# A minibinder for a Cloacimonadota oxidase-like protein

The target was a pyridoxamine 5'-phosphate oxidase N-terminal domain-containing protein from a Cloacimonadota bacterium. Its site combined nonpolar and aromatic side chains with a basic patch and an acidic loop residue.

Target sequence: MNKKRLVGFLKKTELMYLATCVDGNPHVRCMALIYYENSIWCCSKSNRLKVLEIRQNDLIEICILTESKKDLGSIRGNGKAIIITDKKIRKKLSEKIPFFKAYWESPDDDDFTLIKLEINNFMFHDPDDKQFYSISYPQERRKYVPTQSIGTSKPSVSHLTRGR

Starting binder, 89 residues: MDEGIRFLSDLFIEQSDLLNVLILRSHRRAGLSDRSFARILVDFARRLLRDYRAGNIRPSAGASRLSPADAVRELERFIREYARRYGRR

In silico complex, binder last:
């Protein structure tokens, strides 16, 4: 199973493309990928459009280019963005963000938005064997309470299957 | 903590996400020193200034009350201050 290989790429990846969608309009941008405790995290100043979009619609997708000595591959994943309010988690993650001190003096700063990406299913194109894998990534239930968007009907969850 | 980078990120919101990736990459590859961090910031600010003068980017809408000419002067001041503080080494 290529779960260990998937995690290996996630641990060494700095760049992900994060897609949001509001009122049927897609938006995408680069984000620094923080991999910590088997989870994908990112952060932003609180008044950025991406944060406002996530608060309105927490459904997201990520895309990552993977590379080996042999070839190129990719990782795509879909799931939900969760804005983290727990002070202990914010402090711990702030210590893992090397550019944190460029923006914020304290993890308690209201201008610091910490986001956990709960990706339930990955489509992994392994650059070494050139095969595609659909990988379920179990999400552990945690004590922190996510802030949910209001008023958006949730689509049925679709897991990616093998192929493509 | 760093008023210069906050200023830059508020003026050029979309480009600041790329800066964060560059900082993370440098940290993972070699660790960040004050000098290497300053070099990344100065190089990034110089690219923004070049692209702005070429008409390839604009300050983010509503991010600052500065005129375009004032924004250029603030970028130039930022570059001089960081270069002076951390030197060339």
């Amino acid at each position: 199973m290529n779960k260990k290989r998937l995690v290996g790429f996630l641990k060494k990846t700095e760049l992900m493309y994060l897609a949001t969608c509001v009122d049927g309009n897609p938006h995408v941008r680069c984000m620094a990928l923080i991999y910590y405790e088997n989870s994908i995290w990112c952060c932003s100043k609180s008044n950025r459009l991406k944060v406002l979009e996530i608060r309105q619609n927490d459904l997201i997708e990520i895309c990552i280019l993977t590379e080996s000595k042999k070839d190129l591959g990719s990782i795509r994943g879909n799931g939900k963005a969760i804005i983290i309010t727990d002070k202990k988690i914010r402090k711990k993650l702030s210590e893992k963000i090397p550019f944190f001190k460029a923006y914020w003096e304290s993890p308690d700063d209201d201008d610091f938005t910490l986001i956990k990406l709960e990706i339930n299913n990955f489509m992994f194109h392994d650059p070494d064997d050139k095969q595609f894998y659909s990988i379920s990534y179990p999400q552990e239930r945690r004590k922190y309470v996510p802030t949910q968007s209001i008023g958006t009907s949730k689509p049925s969850v679709s897991h990616l299957t093998r192929g493509r | 903590m760093d008023e210069g980078i906050r200023f830059l990120s508020d003026l050029f919101i979309e480009q600041s996400d790329l800066l964060n990736v560059l900082i993370l990459r440098s940290h993972r590859r070699a660790g960040l020193s004050d000098r290497s961090f300053a070099r990344i910031l100065v190089d990034f600010a110089r690219r923004l200034l070049r692209d702005y003068r070429a008409g390839n980017i604009r300050p983010s809408a509503g991010a600052s009350r500065l005129s375009p000419a004032d924004a250029v002067r603030e970028l130039e001041r930022f570059i001089r201050e960081y270069a002076r503080r951390y030197g060339r080494r």

All structures and binding effects were computed rather than measured, and may be mistaken.

## The two contact helices

The first variant was M1F/I13K/L19Y/I23L. Binder Met1, Ile13 and Ile23 had rested on target Lys101, Arg48 and Phe99 respectively, while Leu19 grazed target Tyr103. Predicted affinity weakened greatly, and no reliable pose emerged. Lysine beside target Arg48 may have introduced repulsion.

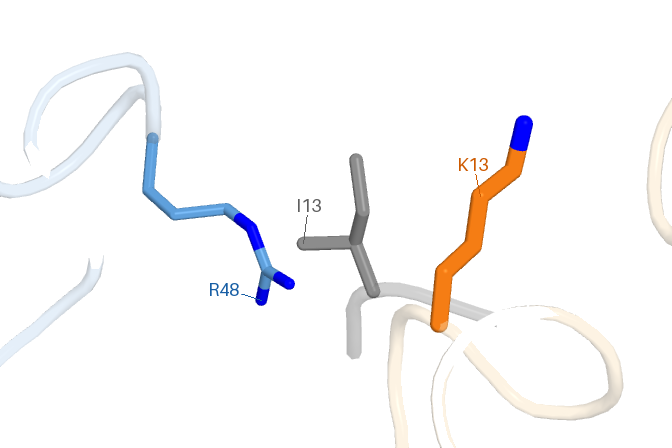
I13K beside target Arg48, with the old side chain gray, the new one orange and target residues blue. Here and below, any dashes link polar atoms that lie close in one sampled model; the text follows the consensus of the predictions, so the two can differ.

S16D/R25E/R28T/F37H replaced both arginines that paired with target Glu14, plus residues brushing target Tyr103 and Ala102. It left the modelled hold far looser, with no dependable placement. Trading two positive charges for a negative one near Glu14 was a plausible cause.

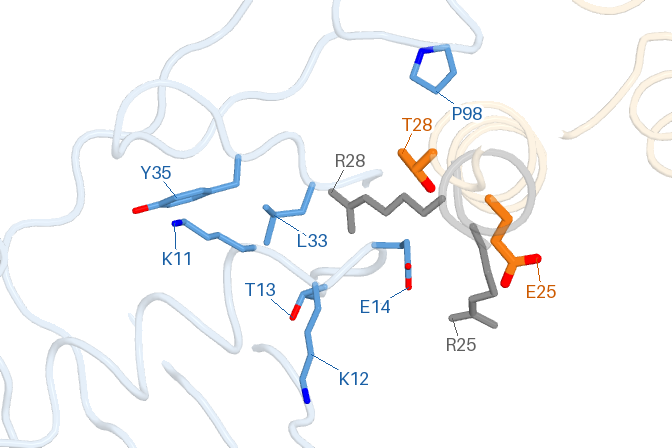
R28T and R25E, overlaid on the earlier pose, near target Thr13, Glu14 and Leu33.

M1E/R6K/V21W/R25H changed residues touching target Lys101, Tyr103, Leu15 and Glu14 respectively. Binding dropped sharply, per the model, and the pose became uncertain. Tryptophan may have been too bulky, and both arginines' polar contacts were at risk.

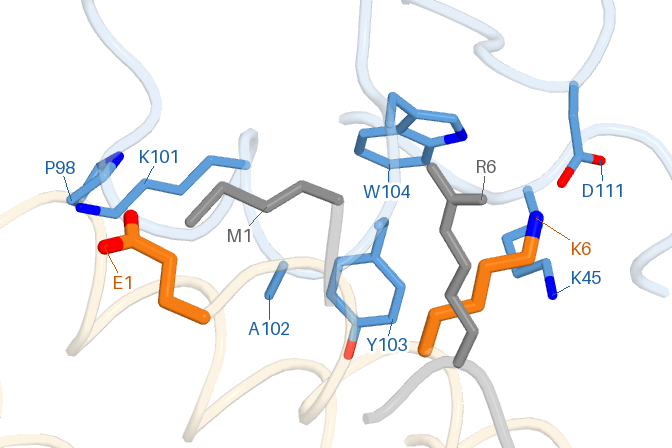
R6K and M1E, overlaid on the earlier pose, near target Lys101, Ala102 and Tyr103.

R6I/D10L/L24Y/R28K altered two arginines that bonded to target backbone, an aspartate paired with target Lys45 and Arg48, and a leucine against target Ile34 and Pro98. The variant was predicted to be a much weaker binder than the working design. It found no clear pose, perhaps through lost polar bonds and crowding by tyrosine.

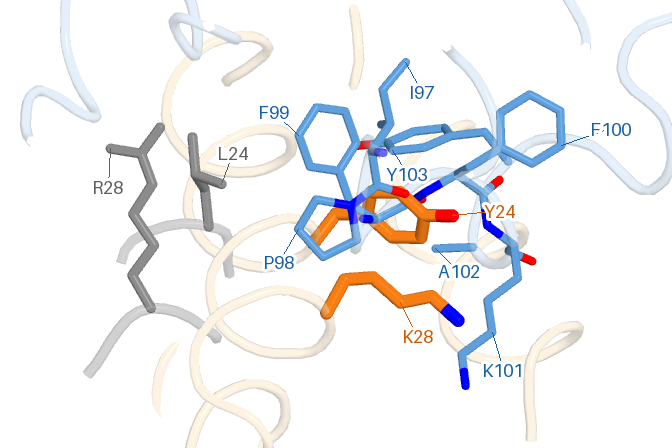
L24Y and R28K, overlaid on the earlier pose, with target Pro98, Phe99 and Tyr103.

## Helix 2, from target Arg48 to Glu14

In I13P/L18E/I57V/S64A, only binder Ile13 had held a steady contact, with target Arg48. The prediction was that this variant may well bind more tightly, and it became the working design. Pro13 made a backbone hydrogen bond to target Arg48, and Glu18 grazed target Cys30. Binder Ser9 gained a hydrogen bond to target Tyr103, while Asp17 and Leu24 gained packing against target Cys30 and Ala32. Proline, often tolerated at a helix's start, may have reseated helix 2, although no change was isolated.

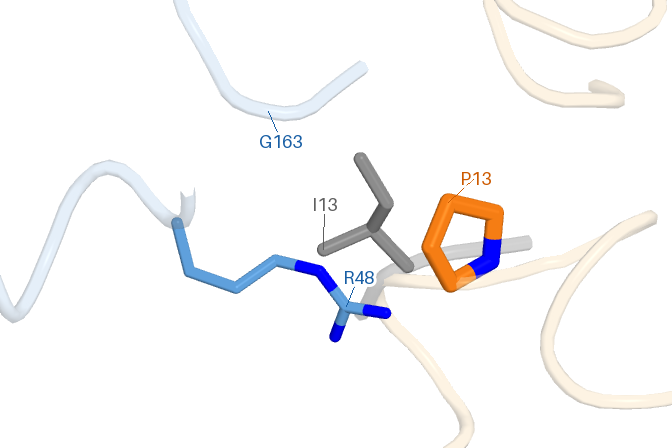
I13P with target Arg48 and Gly163.

L24Q/R25Q/R28M/R58M replaced the leucine against target Ala32 and Ile34, both arginines paired with target Glu14, and a noncontacting arginine. Predicted affinity weakened. Binder Gln24 bonded to the backbone of target Leu33 but lost Ile34. Binder Gln25 hydrogen-bonded to target Glu14, and Met28 offered only packing. Neutral contacts apparently could not replace the salt bridges and leucine's fit.

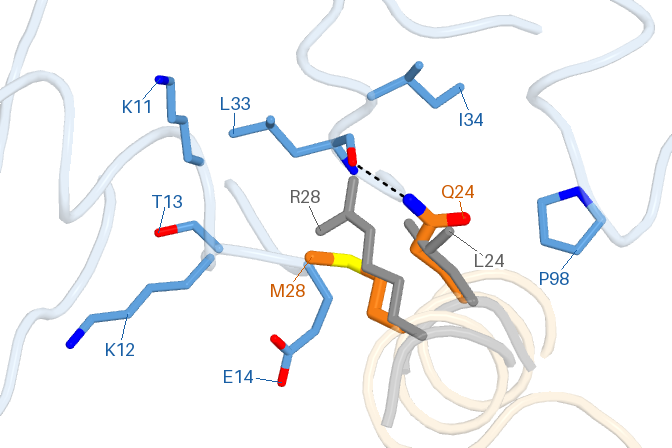
L24Q and R28M near target Glu14, Leu33 and Ile34.

P13G/S16I/I40A/A71L changed two residues hydrogen-bonded to target Arg48 and two outside the interface. The computed hold became far looser. Binder Gly13 kept its backbone bond, but Ile16 lay against target Tyr103 instead, and binder Asp2 lost its packing. Added flexibility and the missing serine bond may both have contributed.

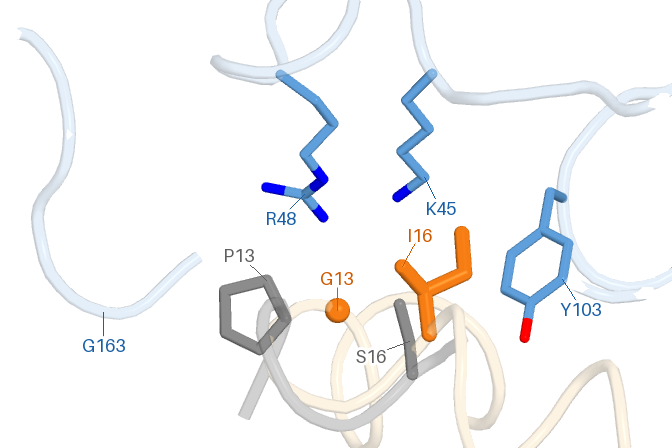
S16I and P13G near target Lys45, Arg48 and Tyr103.

E14Y/V21I/I23M/R28Y replaced the binder's noncontacting Glu14 and residues touching target Leu15, Phe99 and Glu14 respectively. Modelled binding fell steeply, leaving no trustworthy pose. Tyrosine could not reproduce arginine's salt bridge, and isoleucine may have crowded valine's place.

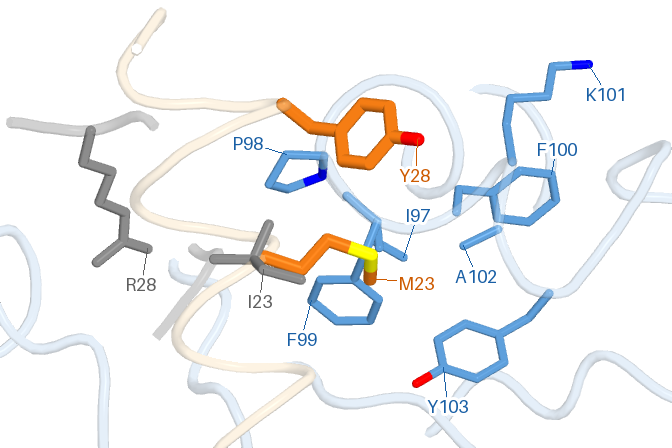
R28Y and I23M, overlaid on the earlier pose, with target Pro98, Phe99 and Tyr103.

## Helix 2 and the scaffold behind it

Q15H/L32G/F37L involved no residue in steady contact with the target. This variant was a stronger predicted binder and became the working design. The new residues also stayed off the target, and binder Arg28 lost its salt bridge to target Glu14, so the contacts did not explain the gain.

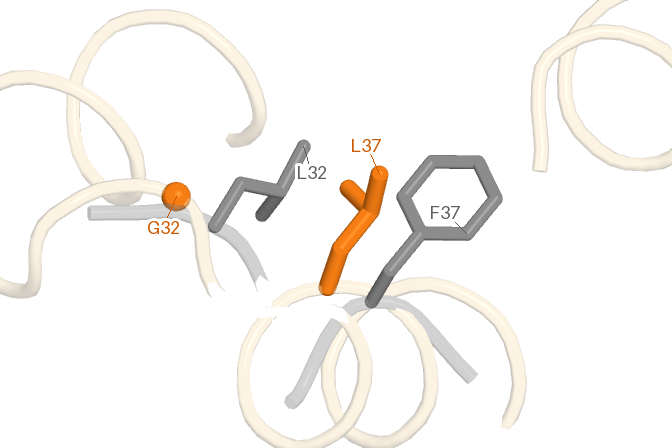
L32G and F37L, with no target residue close enough to draw.

S16V/N20F/I23E/R28M changed residues hydrogen-bonded to target Arg48 and Tyr103 and others resting on target Phe99 and Glu14. This variant was expected to bind far less tightly and could not be placed reliably. Likely costs were the lost hydrogen bonds and a charge facing Phe99.

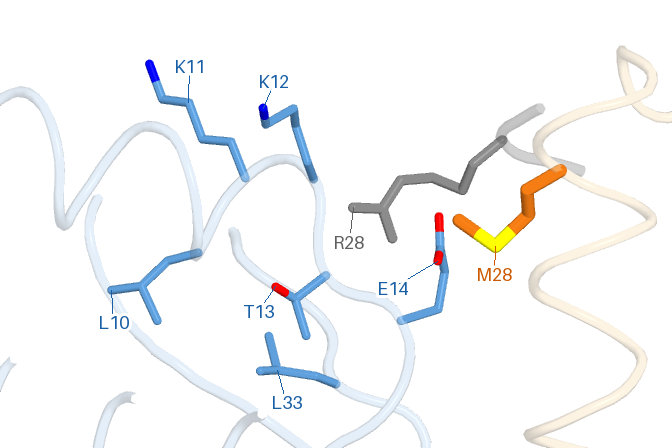
R28M, overlaid on the earlier pose, near target Thr13, Glu14 and Leu33.

E14N/D17L/V21N/R29E came next. Binder Asp17 and Arg29 had paired with target Lys50 and Glu14, Val21 had nestled among target Leu15, Met31 and Ala32, and binder Glu14 had no steady partner. Predicted affinity weakened greatly, without a credible pose. Each of the three contacting positions probably now mismatched its surroundings in charge or polarity.

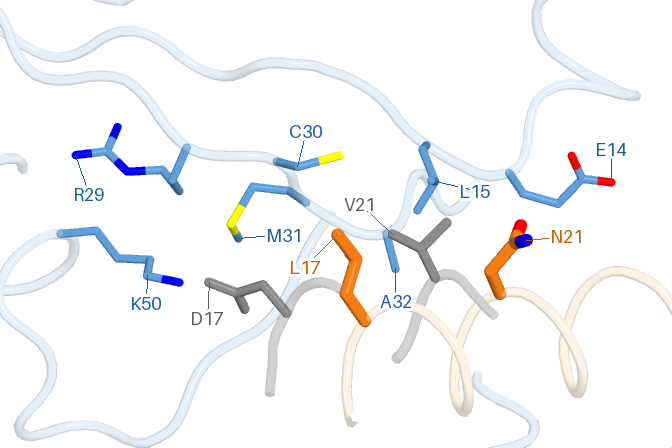
V21N and D17L near target Leu15, Met31, Ala32 and Lys50.

A30S/I40V/D51E/Y86H changed residues with no lasting target contact. It left the modelled hold tighter and was carried forward. The new residues made no steady contacts either, but binder Arg28 took over the salt bridge to target Glu14 from binder Arg29. A subtle shift in the scaffold was possible, though the cause remained unclear.

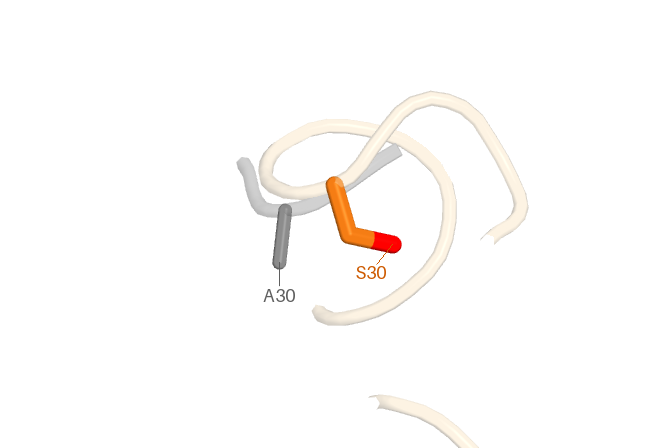
A30S, with no target residue close enough to draw.

## The target's strands and aromatic patch

D2E/R6L/V21L altered the aspartate against target Lys101 and Ala102, the arginine bonded to the backbone of target Ala102 and Tyr103, and the valine on the strands. Binding dropped sharply in the model. Binder Glu2 kept its contacts, Leu6 merely leaned on target Tyr103, and Leu21 lost target Met31 and Ala32. Missing backbone bonds and poorer fit probably shared responsibility.

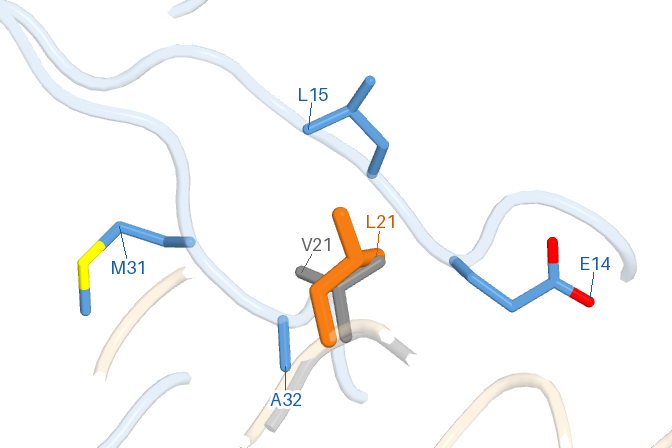
V21L with target Glu14, Leu15, Met31 and Ala32.

D17T/E18N/N20K/V21P replaced residues meeting target Lys50, Cys30 (lightly), Tyr103 and Met31 respectively. It was a far weaker predicted binder, with no settled pose. Proline in mid-helix may have distorted the contact face, while threonine could not supply the salt bridge.

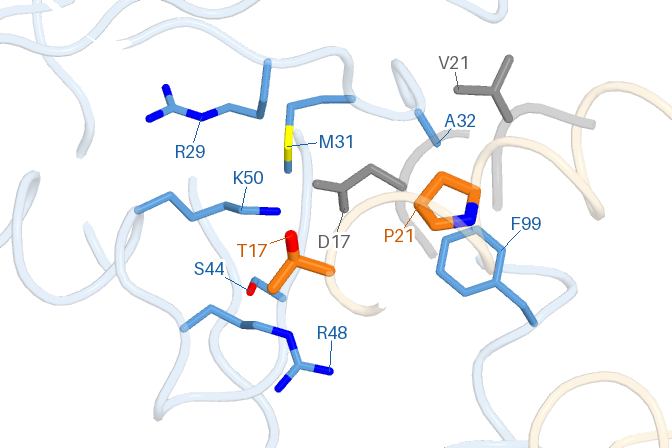
V21P and D17T, overlaid on the earlier pose, near target Met31, Ala32 and Lys50.

D2E/E18R/N20H/V21I changed residues beside target Lys101, Cys30, Tyr103 and Leu15 respectively. By prediction, this variant may well bind much less tightly. The new residues kept the old contacts, and Ile21 added target Cys30, but binder Leu24 lost target Ala32 and Ile34. Larger side chains may have lifted that part of the helix away.

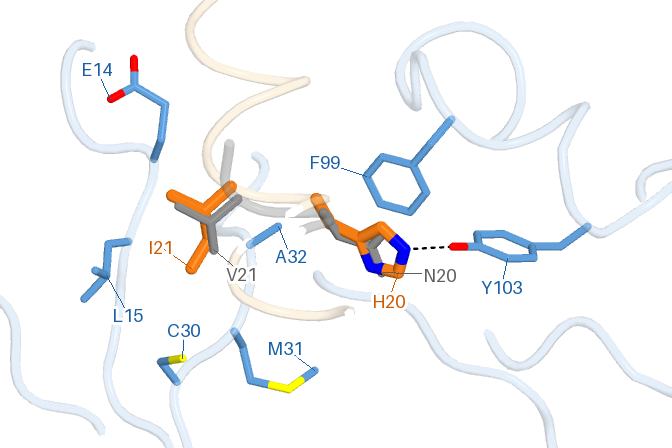
V21I and N20H near target Leu15, Ala32, Phe99 and Tyr103.

S9A/E18L/I23M/H27F replaced residues touching target Tyr103, Cys30 (lightly), Phe99 and Pro98 respectively. Computed affinity weakened. All kept their partners, with Leu18 packing more fully, while the salt bridge to target Glu14 passed from binder Arg28 to Arg29. The contacts offered no clear explanation.

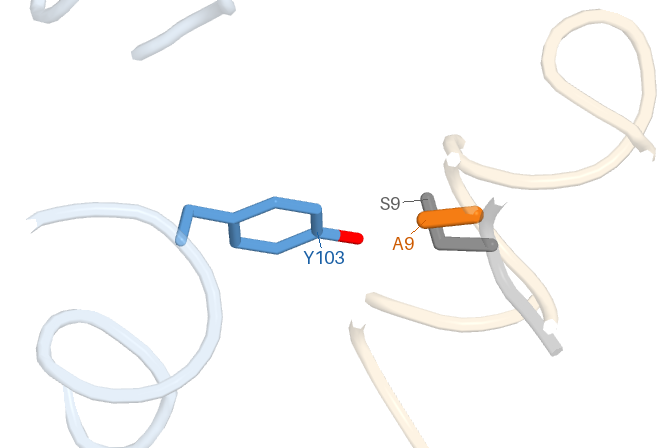
S9A beside target Tyr103.

## The whole interface

The best design combined I13P/L18E/I57V/S64A, Q15H/L32G/F37L and A30S/I40V/D51E/Y86H. It was predicted to bind far better than the start, with a confidently modelled interface.

Final sequence: MDEGIRFLSDLFPEHSDELNVLILRSHRRSGGSDRSLARVLVDFARRLLREYRAGNVRPSAGAARLSPADAVRELERFIREYARRHGRR

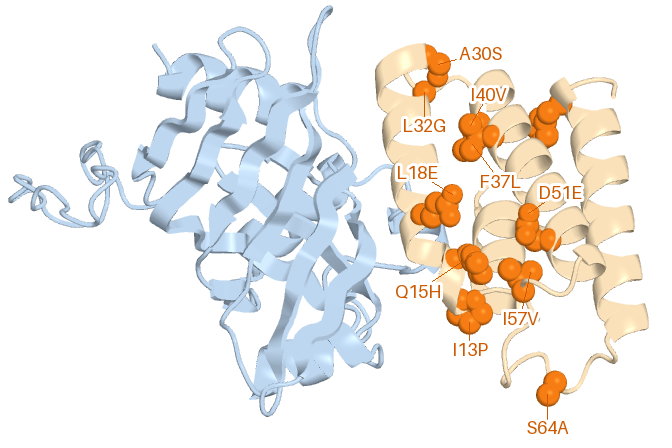
The final complex, with the target pale blue, the binder pale orange and side chains differing from the start as orange spheres.

The predictions favored preserving the contact face of helices 1 and 2 while varying its margins and scaffold. Because changes came in groups, preferences at single positions remained inferences.

The favored binder offered acidic Asp10 and Asp17 to target Lys45 and Lys50, and basic Arg25 and Arg28 to target Glu14. Binder Arg6 and Arg28 also bonded to target backbone, and compact, polar Asn20 bonded to target Tyr103. Modest nonpolar side chains supplied the central packing: Val21 against target Leu15, Met31 and Ala32, Ile23 against target Phe99, and Leu24 against target Ala32, Ile34 and Pro98.

The predictions disfavored variants that removed or reversed those charges, enlarged binder Asn20, or put polar groups at the nonpolar positions. Every variant replacing binder Val21, even with leucine or isoleucine, fared far worse in the model.